The target was an MbcA/ParS/Xre antitoxin family protein from Vibrionaceae. Its site combined an N-terminal strand, available for backbone pairing, with helices and loops that mixed hydrophobic and acidic side chains.

Target sequence: MNIKHINHHISEMILDLFDGDMDMAEEWLCTPKCFLNNETPLDALTTSGGANRVVEAIQRIKRGDFS

Starting nanobody sequence: QVQLVESGGGVVQPGRSLRLSCAASGSTSNILSMGWYRQAPGKQRELVASIIIINGYTNYADSVKGRFTISRDNSKNTMYLQMNSLKPEDTAVYYCYAIELRRLSRGSAEIYIYWGQGTQVTVSS

Predicted complex (target, then binder):
């Protein structure tokens, strides 16, 4: 049985985006995103490439690049 | 702790069907997503199908859409992958995974990914 802990920094970035609102963070993680080819952010975190795209998306949202 | 056990793999002829099972045990109440990856020799692991537990959203790789169906039996904590119209290109080790969001004190959270050991699927004439 293999277990992998997602980088704690990524978890903090996601929670910070929603001011620590866990329900909003969970909803965002479970909602398919066009920038992930309709994959959810939660499932994207299973690969290094997907995790990088999630981090980039959070950074763009913080800059106001998303509407 | 979550444990995942895959079963149902085997050797089949092209055009036939297989049904994979993934039984989850342990502390499963915080699992938000389950799914299947596969890895063929010399290739990178690729997502096959996933299901979000709380809203039922399913996602499939383009190469399996219309042929594979992911489903769950909540009463047994078991996820299934029905694989129809199998092709030689579907030959791979299939891995079940589950993703847990564990809420911690002080408003923090951690994300854990659990993987099974894999089950071999071989499609050959």
């Amino acid at each position: 049985m293999n277990i992998k802990h997602i980088n704690h920094h990524i978890s903090e970035m996601i929670l910070d985006l929603f001011d620590g609102d866990m329900d909003m963070a969970e909803e965002w993680l479970c909602t398919p995103k066009c920038f992930l080819n309709n994959e959810t952010p939660l499932d994207a975190l299973t690969t290094s490439g997907g995790a990088n795209r999630v981090v980039e998306a959070i950074q763009r949202i913080k800059r106001g690049d998303f509407s | 702790q979550v444990q995942l056990v895959e079963s149902g793999g085997g050797v089949v002829q092209p055009g036939r069907s297989l049904r994979l099972s993934c039984a989850a045990s342990g502390s499963t109440s915080n699992i938000l997503s389950m799914g299947w990856y596969r890895q063929a020799p010399g290739k990178q692991r690729e997502l096959v199908a996933s299901i979000i537990i709380i809203n039922g959203y399913t996602n499939y790789a383009d190469s399996v859409k219309g042929r594979f169906t992911i489903s769950r039996d909540n009463s047994k904590n078991t996820m299934y992958l029905q694989m129809n119209s199998l092709k030689p290109e579907d030959t791979a080790v299939y891995y079940c995974y589950a993703i847990e969001l564990r809420r911690l004190s002080r408003g923090s959270a951690e994300i854990y990914i659990y993987w099974g050991q894999g089950t071999q699927v071989t499609v050959s004439s």

All structures and effects on binding described here were computed, not measured. Residues are numbered sequentially along each chain, not by an antibody scheme.

In the starting model, the nanobody's CDR3 ran alongside the target's N-terminus, with binder I111, I113 and the adjoining framework W115 making backbone hydrogen bonds to target I6, K4 and N2. CDR1 and CDR2 covered the surface around target C30, L42 and D43. Each variant was made from, and compared with, the baseline, meaning the best design up to that point.

## Variant 1: I52T, E110D

With I52T in CDR2 and E110D in CDR3, computed binding went up. Threonine kept the isoleucine's contact with target C30 but not T40. Aspartate preserved the glutamate's hydrogen bonds to target H5 and H8 and added one to S11. The shorter acid may have fitted this polar patch more closely, although neither replacement was tested alone. Both entered the baseline.

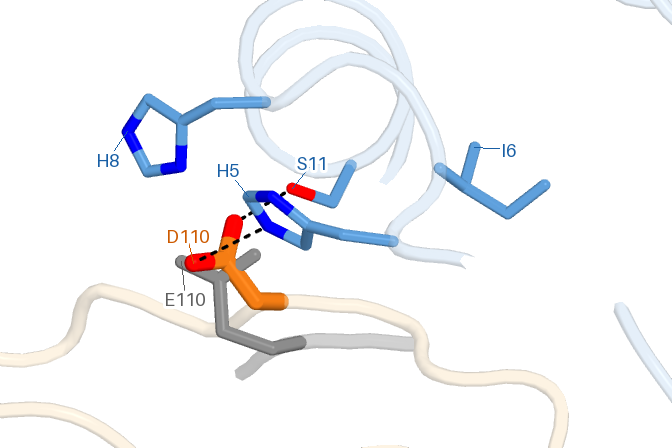
E110D, with the old side chain in gray, the new one in orange, and target H5, I6, H8 and S11 in blue. Throughout, dashed lines are the polar contacts of just the one model drawn; the text follows the consensus of the predictions, so the two can differ.

## Variant 2: I99V, R103K

The CDR3 pair I99V and R103K was superior by the score. Valine rested against target L42 as isoleucine had. Lysine stayed on target M22 and formed a salt bridge with E26, which the arginine had made in the starting design but lacked in the baseline. Regaining that charge pair plausibly helped, and both replacements were carried forward.

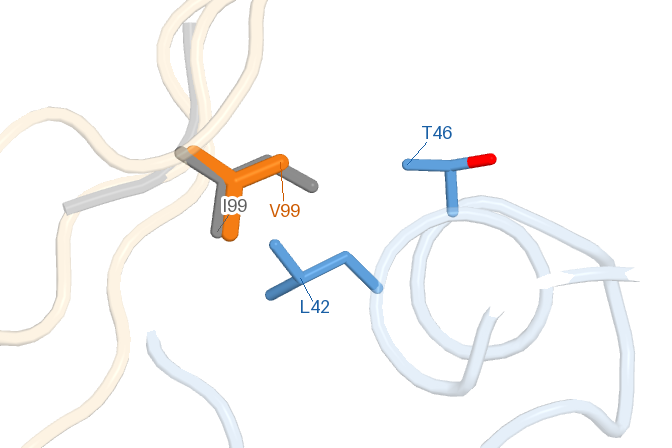
I99V beside target L42 and T46.

## Variant 3: D110Y, I113F, Y114M

Computed binding fell sharply with D110Y, I113F and Y114M. Tyrosine exchanged the aspartate's hydrogen bonds to the target histidines for packing on I6 and H8. Phenylalanine lost the isoleucine's contacts with target K4, I6 and T46, and its backbone paired with H5 instead of K4. Methionine only grazed target I3, where Y114 had packed. The changed backbone partner suggested a distorted strand pairing.

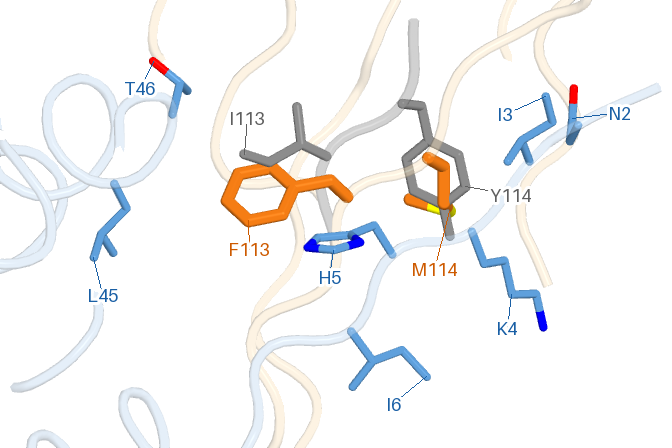
I113F and Y114M along target N2 to I6, with L45 and T46.

## Variant 4: I54Y, Y112M

I54Y in CDR2 with Y112M in CDR3 was far inferior by the score. Binder position 54 stayed on target C30 but moved from E26 to E27. Y112 had spanned target I3 and H5, whereas methionine reached only H5, perhaps for want of a broad ring. The salt bridge from binder K103 also disappeared.

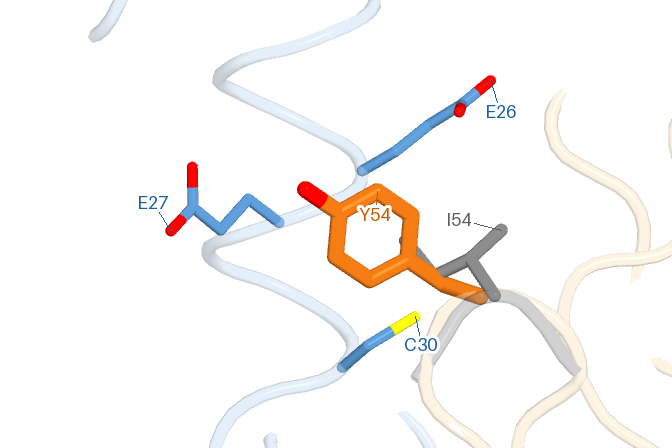
I54Y near target E26, E27 and C30.

## Variant 5: L32M, N55A

L32M in CDR1 and N55A in CDR2 sent computed binding far down. Methionine retained target E26 and L42 but missed L29, which the branched leucine had touched. Alanine could not supply the asparagine's hydrogen bond to the target C30 backbone, and neighboring binder I54 lost its packing. This whole edge of the interface appeared to loosen.

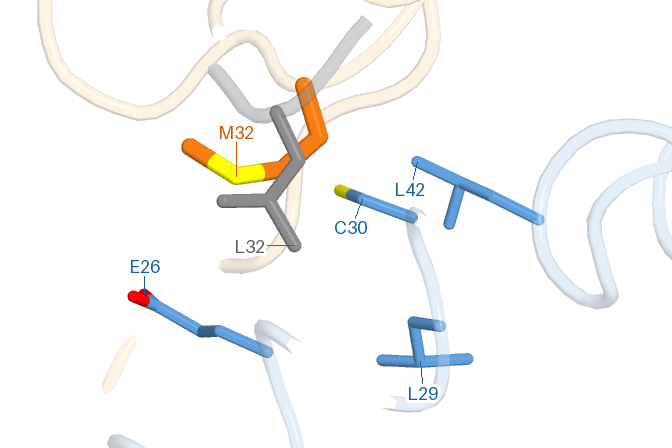
L32M among target E26, L29, C30 and L42.

## Variant 6: Y57A, S108V

The variant carrying Y57A and S108V was markedly inferior by the score. In CDR2, Y57 had lain against target P32 and T40 and hydrogen-bonded to the N38 backbone; alanine made no lasting contact. In CDR3, valine lacked the hydroxyl with which S108 had bonded to target E12, and merely brushed M22. Either loss could have contributed.

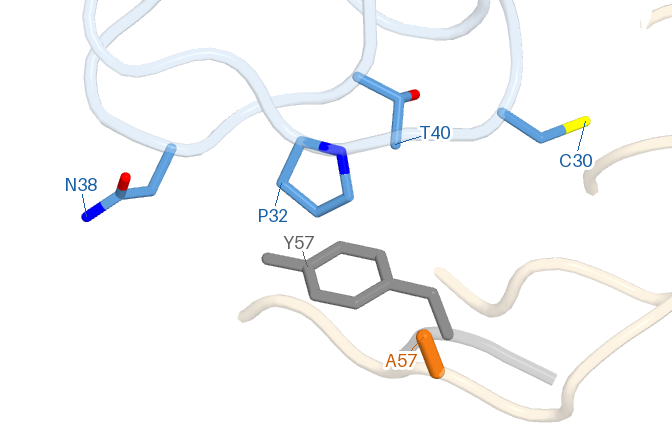
Y57A facing target C30, P32, N38 and T40.

## Variant 7: G107L, S108L, I111A

Computed binding dropped steeply when CDR3 received G107L, S108L and I111A. Binder L107 reached target D16, but L108 gave up the hydrogen bond to E12. I111 had nestled among target I6, S11 and L45, while alanine touched only I6 and no longer paired with its backbone. The larger side chain may have helped hold the main chain in place.

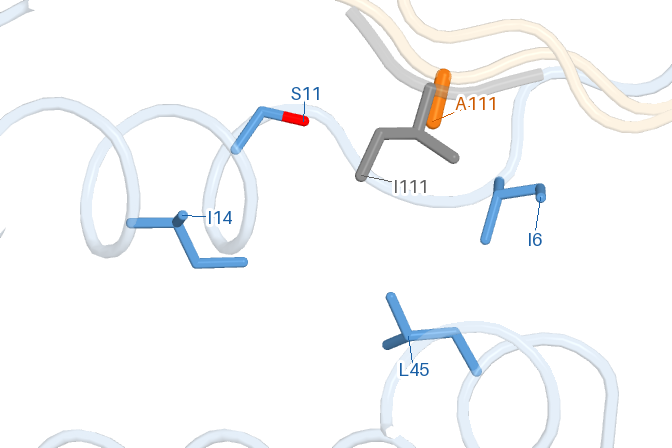
I111A with target I6, S11, I14 and L45.

## Variant 8: A109S, Y112Q

A109S together with Y112Q proved far inferior by the score. Serine left target M22 and extended the alanine's hydrogen bonding from S11 to H8 and E12 as well. Glutamine abandoned the tyrosine's packing on target I3 and H5. Hydrogen bonds at a surface compete with water, which may explain why the new ones did not offset the lost packing.

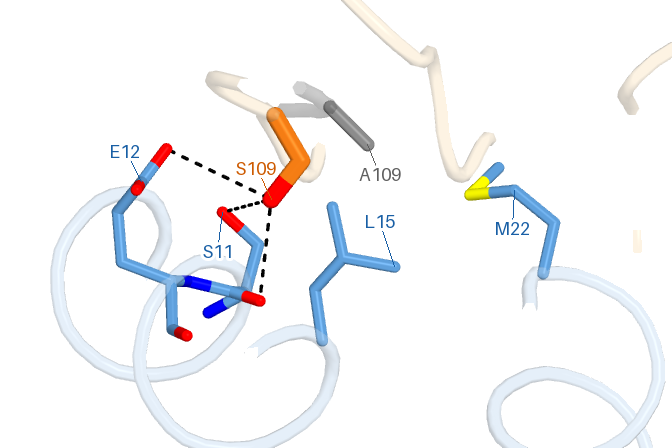
A109S beside target S11, E12, L15 and M22.

## Variant 9: I54R, R102S, S105G

Computed binding rose with I54R, R102S and S105G. Arginine kept the isoleucine's packing on target E26 and C30 and added salt bridges to D23, E26 and E27. Its aliphatic stem and charged tip suited this acidic helix face. Binder positions 102 and 105 had no stable target contact before or after, so I54R was the likeliest cause, though it was not isolated. All three joined the baseline.

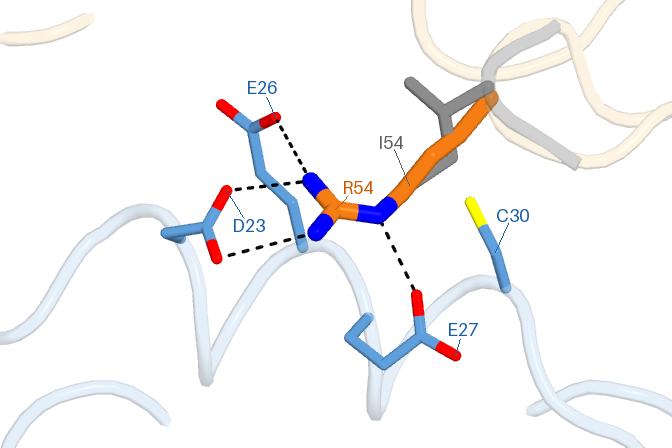
I54R opposite target D23, E26, E27 and C30.

## Variant 10: L32F, Y97N, Y112N

Against the new baseline, L32F with Y97N and Y112N was far inferior by the score. Phenylalanine touched target C30 in place of L42. In CDR3, N97 lost the tyrosine's contact with target T46, and N112 offered a hydrogen bond to H5 where a ring had covered I3 and H5. Small amides seemed poor substitutes for aromatic surface.

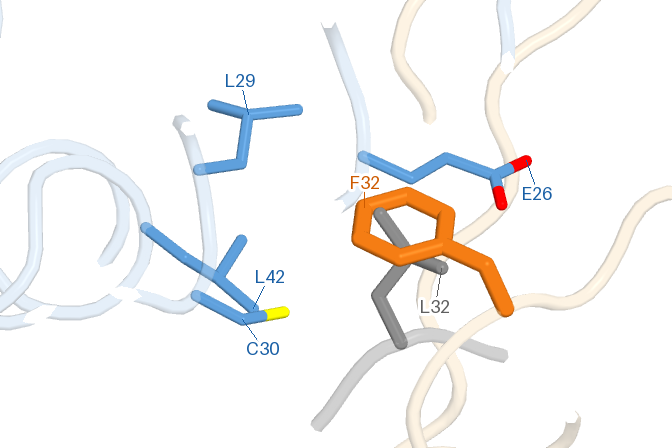
L32F among target E26, L29, C30 and L42.

## Variant 11: S33G, T52P

S33G and T52P lowered computed binding. Glycine in CDR1 scarcely reached target L42, on which serine had rested. Proline still met target C30, but nearby binder R54 and Y57 lost packing on target E27 and T40, respectively. Proline's constrained backbone may have reshaped CDR2.

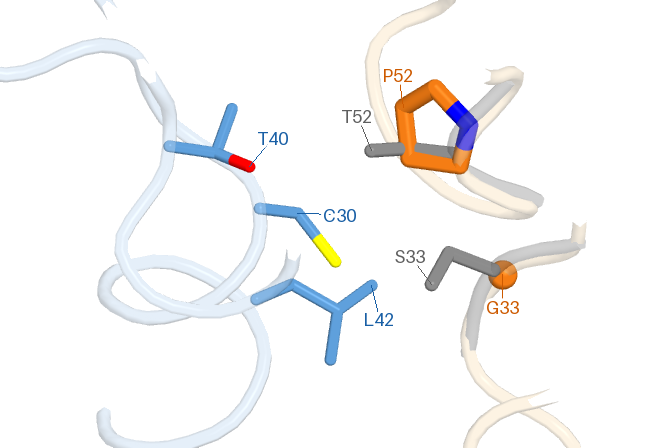
T52P and S33G near target C30, T40 and L42.

## Variant 12: L32F, N59H, Y112L

The combination of L32F, N59H and Y112L was greatly inferior by the score. In the baseline, binder L32 had contacted target E26, L29 and L42, binder N59 had bonded to target D43, and binder Y112 had covered target I3 and H5. The variant could not be placed reliably on the target, so its contacts offered no explanation.

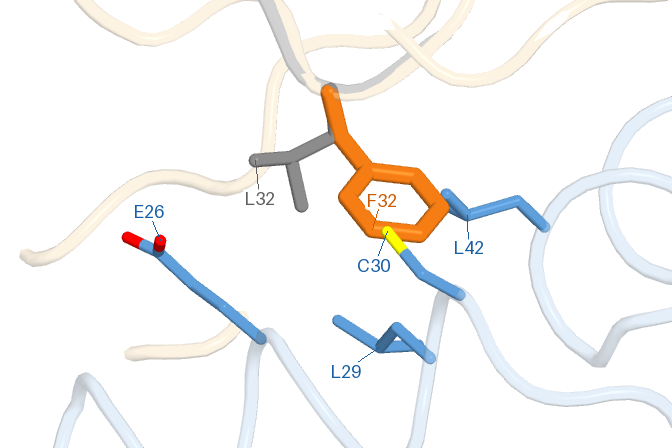
L32F, laid onto the earlier design's pose, with target E26, L29, C30 and L42.

## Variant 13: Y57R, I113V

Computed binding went down substantially with Y57R and I113V. Arginine stayed on target P32 but left T40, and bonded to the backbone of C30 instead of N38. Valine preserved the backbone pairing with target K4 but no longer packed against it. Binder R54 and N55 also lost contacts, suggesting a wider disturbance of CDR2.

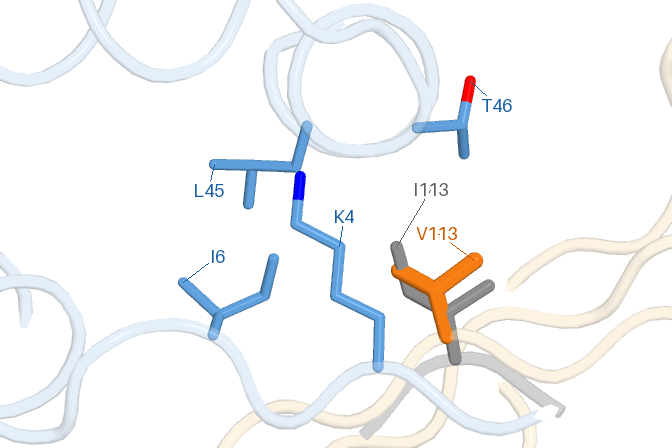
I113V with target K4, I6, L45 and T46.

## Variant 14: Y112L, Y114M

Y112L and Y114M gave a variant far inferior by the score. Leucine held target H5 but lost I3, while methionine touched I3 as Y114 had. Binder framework R45 also came close to the like-charged target K4. Hydrophobic character alone apparently did not replace the tyrosines along this strand.

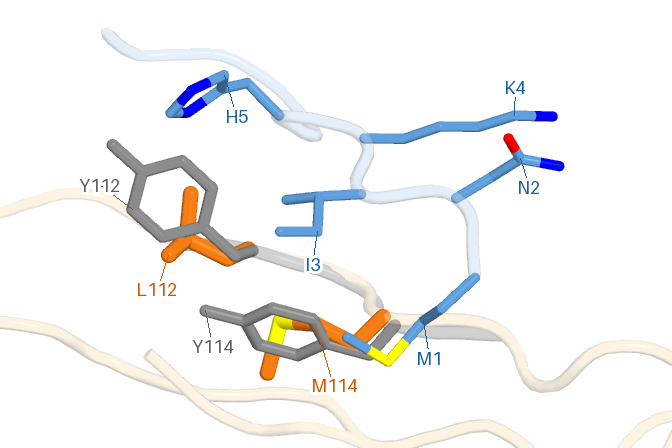
Y114M and Y112L along target M1 to H5.

## Variant 15: Y57W, D110H

With Y57W and D110H, computed binding declined sharply. Tryptophan reproduced the tyrosine's packing on target P32 and T40 but not its hydrogen bond to the N38 backbone. Histidine kept the bond to target H5 and lost that to H8, and binder K103 lost its salt bridge. Similar packing seemed insufficient without the matching polar groups.

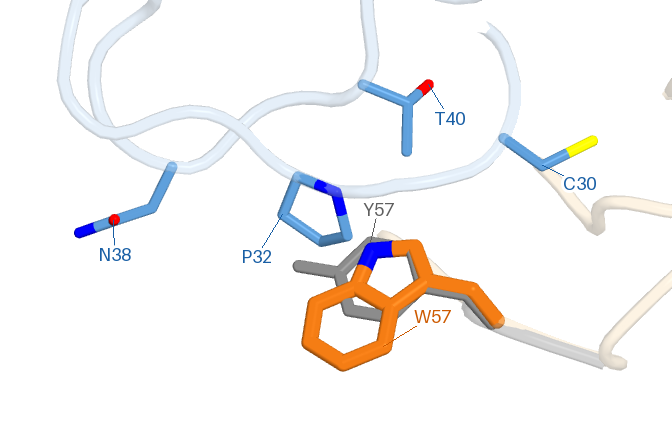
Y57W facing target C30, P32, N38 and T40.

## Variant 16: K103W, Y112T, I113D

K103W, Y112T and I113D were together far inferior by the score. Tryptophan spread across target L15, M22, A25, E26 and L29, with a hydrogen bond to E26 replacing the salt bridge. Threonine met target M1 and I3 rather than I3 and H5. Aspartate lost the isoleucine's packing and paired with target N2 instead of K4. The nanobody shifted on the target, possibly because a charge was ill suited to the site I113 had filled.

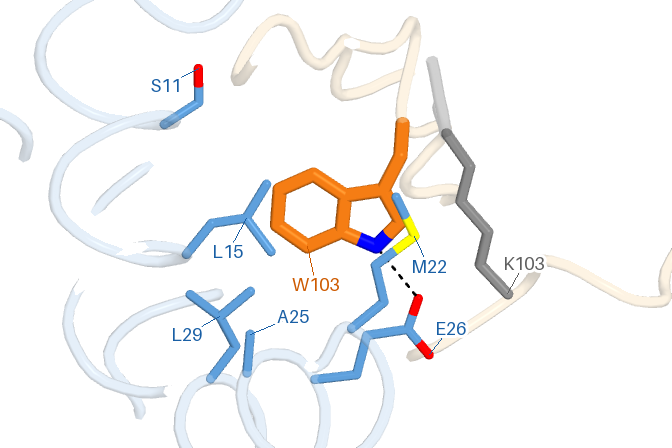
K103W with target S11, L15, M22, A25, E26 and L29.

## Variant 17: L32I, S50R, I111R

L32I, S50R and I111R brought a large fall in computed binding. No dependable model of the complex emerged, leaving the cause uncertain. Binder L32 had packed around target L29, binder S50 had bonded to target D43, and binder I111 had sat among target I6, S11 and L45. Arginine may have been too bulky at either of the latter sites.

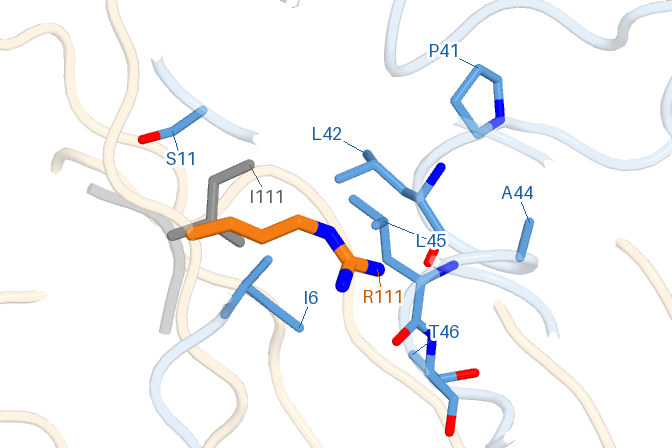
I111R, laid onto the earlier design's pose, with target residues including I6, S11, L42 and L45.

## Variant 18: N59F, D110T

By the score, N59F with D110T was markedly inferior. Phenylalanine leaned on target E39 and forfeited the asparagine's hydrogen bond to D43. Threonine only skimmed the target, without the aspartate's bonds to H5 and H8. This fitted a preference for an acid at binder position 110, also suggested by the tyrosine and histidine variants.

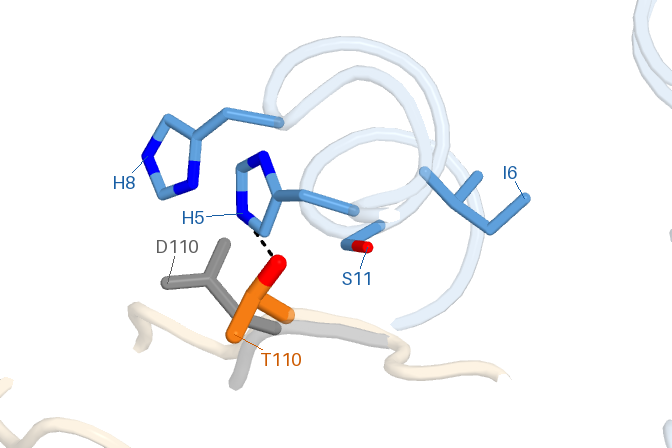
D110T beside target H5, I6, H8 and S11.

## Variant 19: S50Y, I113Q, Y114L

Computed binding went far down with S50Y, I113Q and Y114L. The replaced residues had bonded to target D43 or packed along the target's N-terminal strand. The modelled placement was too uncertain to show what became of those contacts.

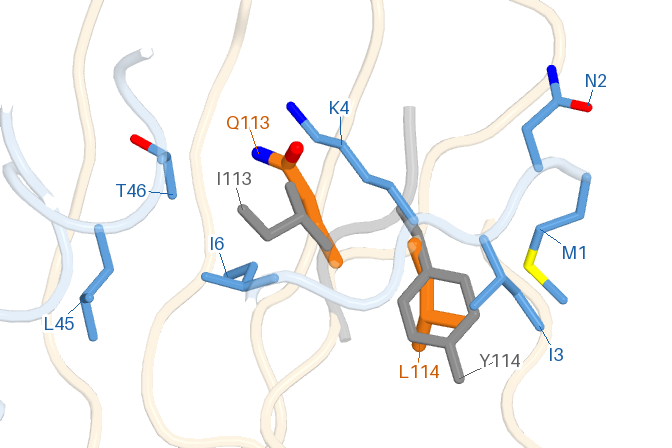
I113Q and Y114L near target M1 to K4, I6, L45 and T46.

## The resulting design

Variant 9 was the best overall, far superior to the start by the score and with a confidently predicted interface. It carried I52T, I54R, I99V, R102S, R103K, S105G and E110D.

Final sequence: QVQLVESGGGVVQPGRSLRLSCAASGSTSNILSMGWYRQAPGKQRELVASITIRNGYTNYADSVKGRFTISRDNSKNTMYLQMNSLKPEDTAVYYCYAVELSKLGRGSADIYIYWGQGTQVTVSS

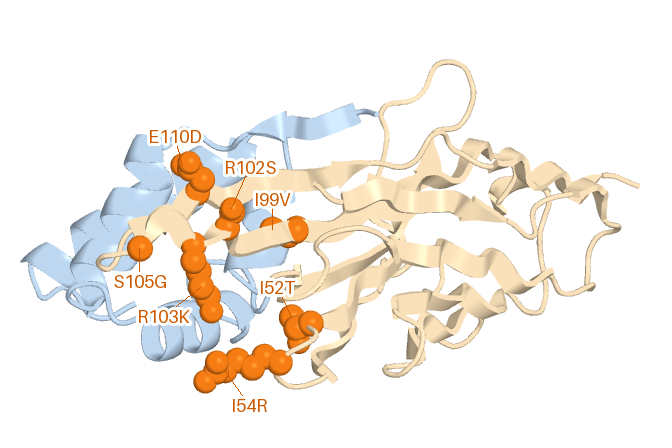
The whole final complex, with the target in pale blue, the binder in pale orange and side chains that differ from the start as orange spheres.

## What the target favored

Because replacements always came in groups, preferences at single positions remained inferences. Along the target's N-terminus, the predictions favored backbone pairing through binder 111, 113 and 115, supported by isoleucines at 111 and 113 and tyrosines at 112 and 114. They also favored a short acid at binder 110, facing target H5 and H8.

Opposite target D23, E26 and E27, the predictions favored long, positively charged side chains, supplied by binder R54 and K103. Around target L29 and L42, they favored moderate aliphatic residues at binder 32, 99 and 101. Binder Y57 provided both ring and hydroxyl for the target loop, small polar S50 and N59 bonded to target D43, and binder N55 and Y37 engaged target C30 and T46.

The predictions disfavored combinations that removed the interface tyrosines, changed the size or polarity of the strand isoleucines, took the acid from binder 110, or put bulky residues beside target D43. New contacts elsewhere did not make up for a disrupted strand pairing.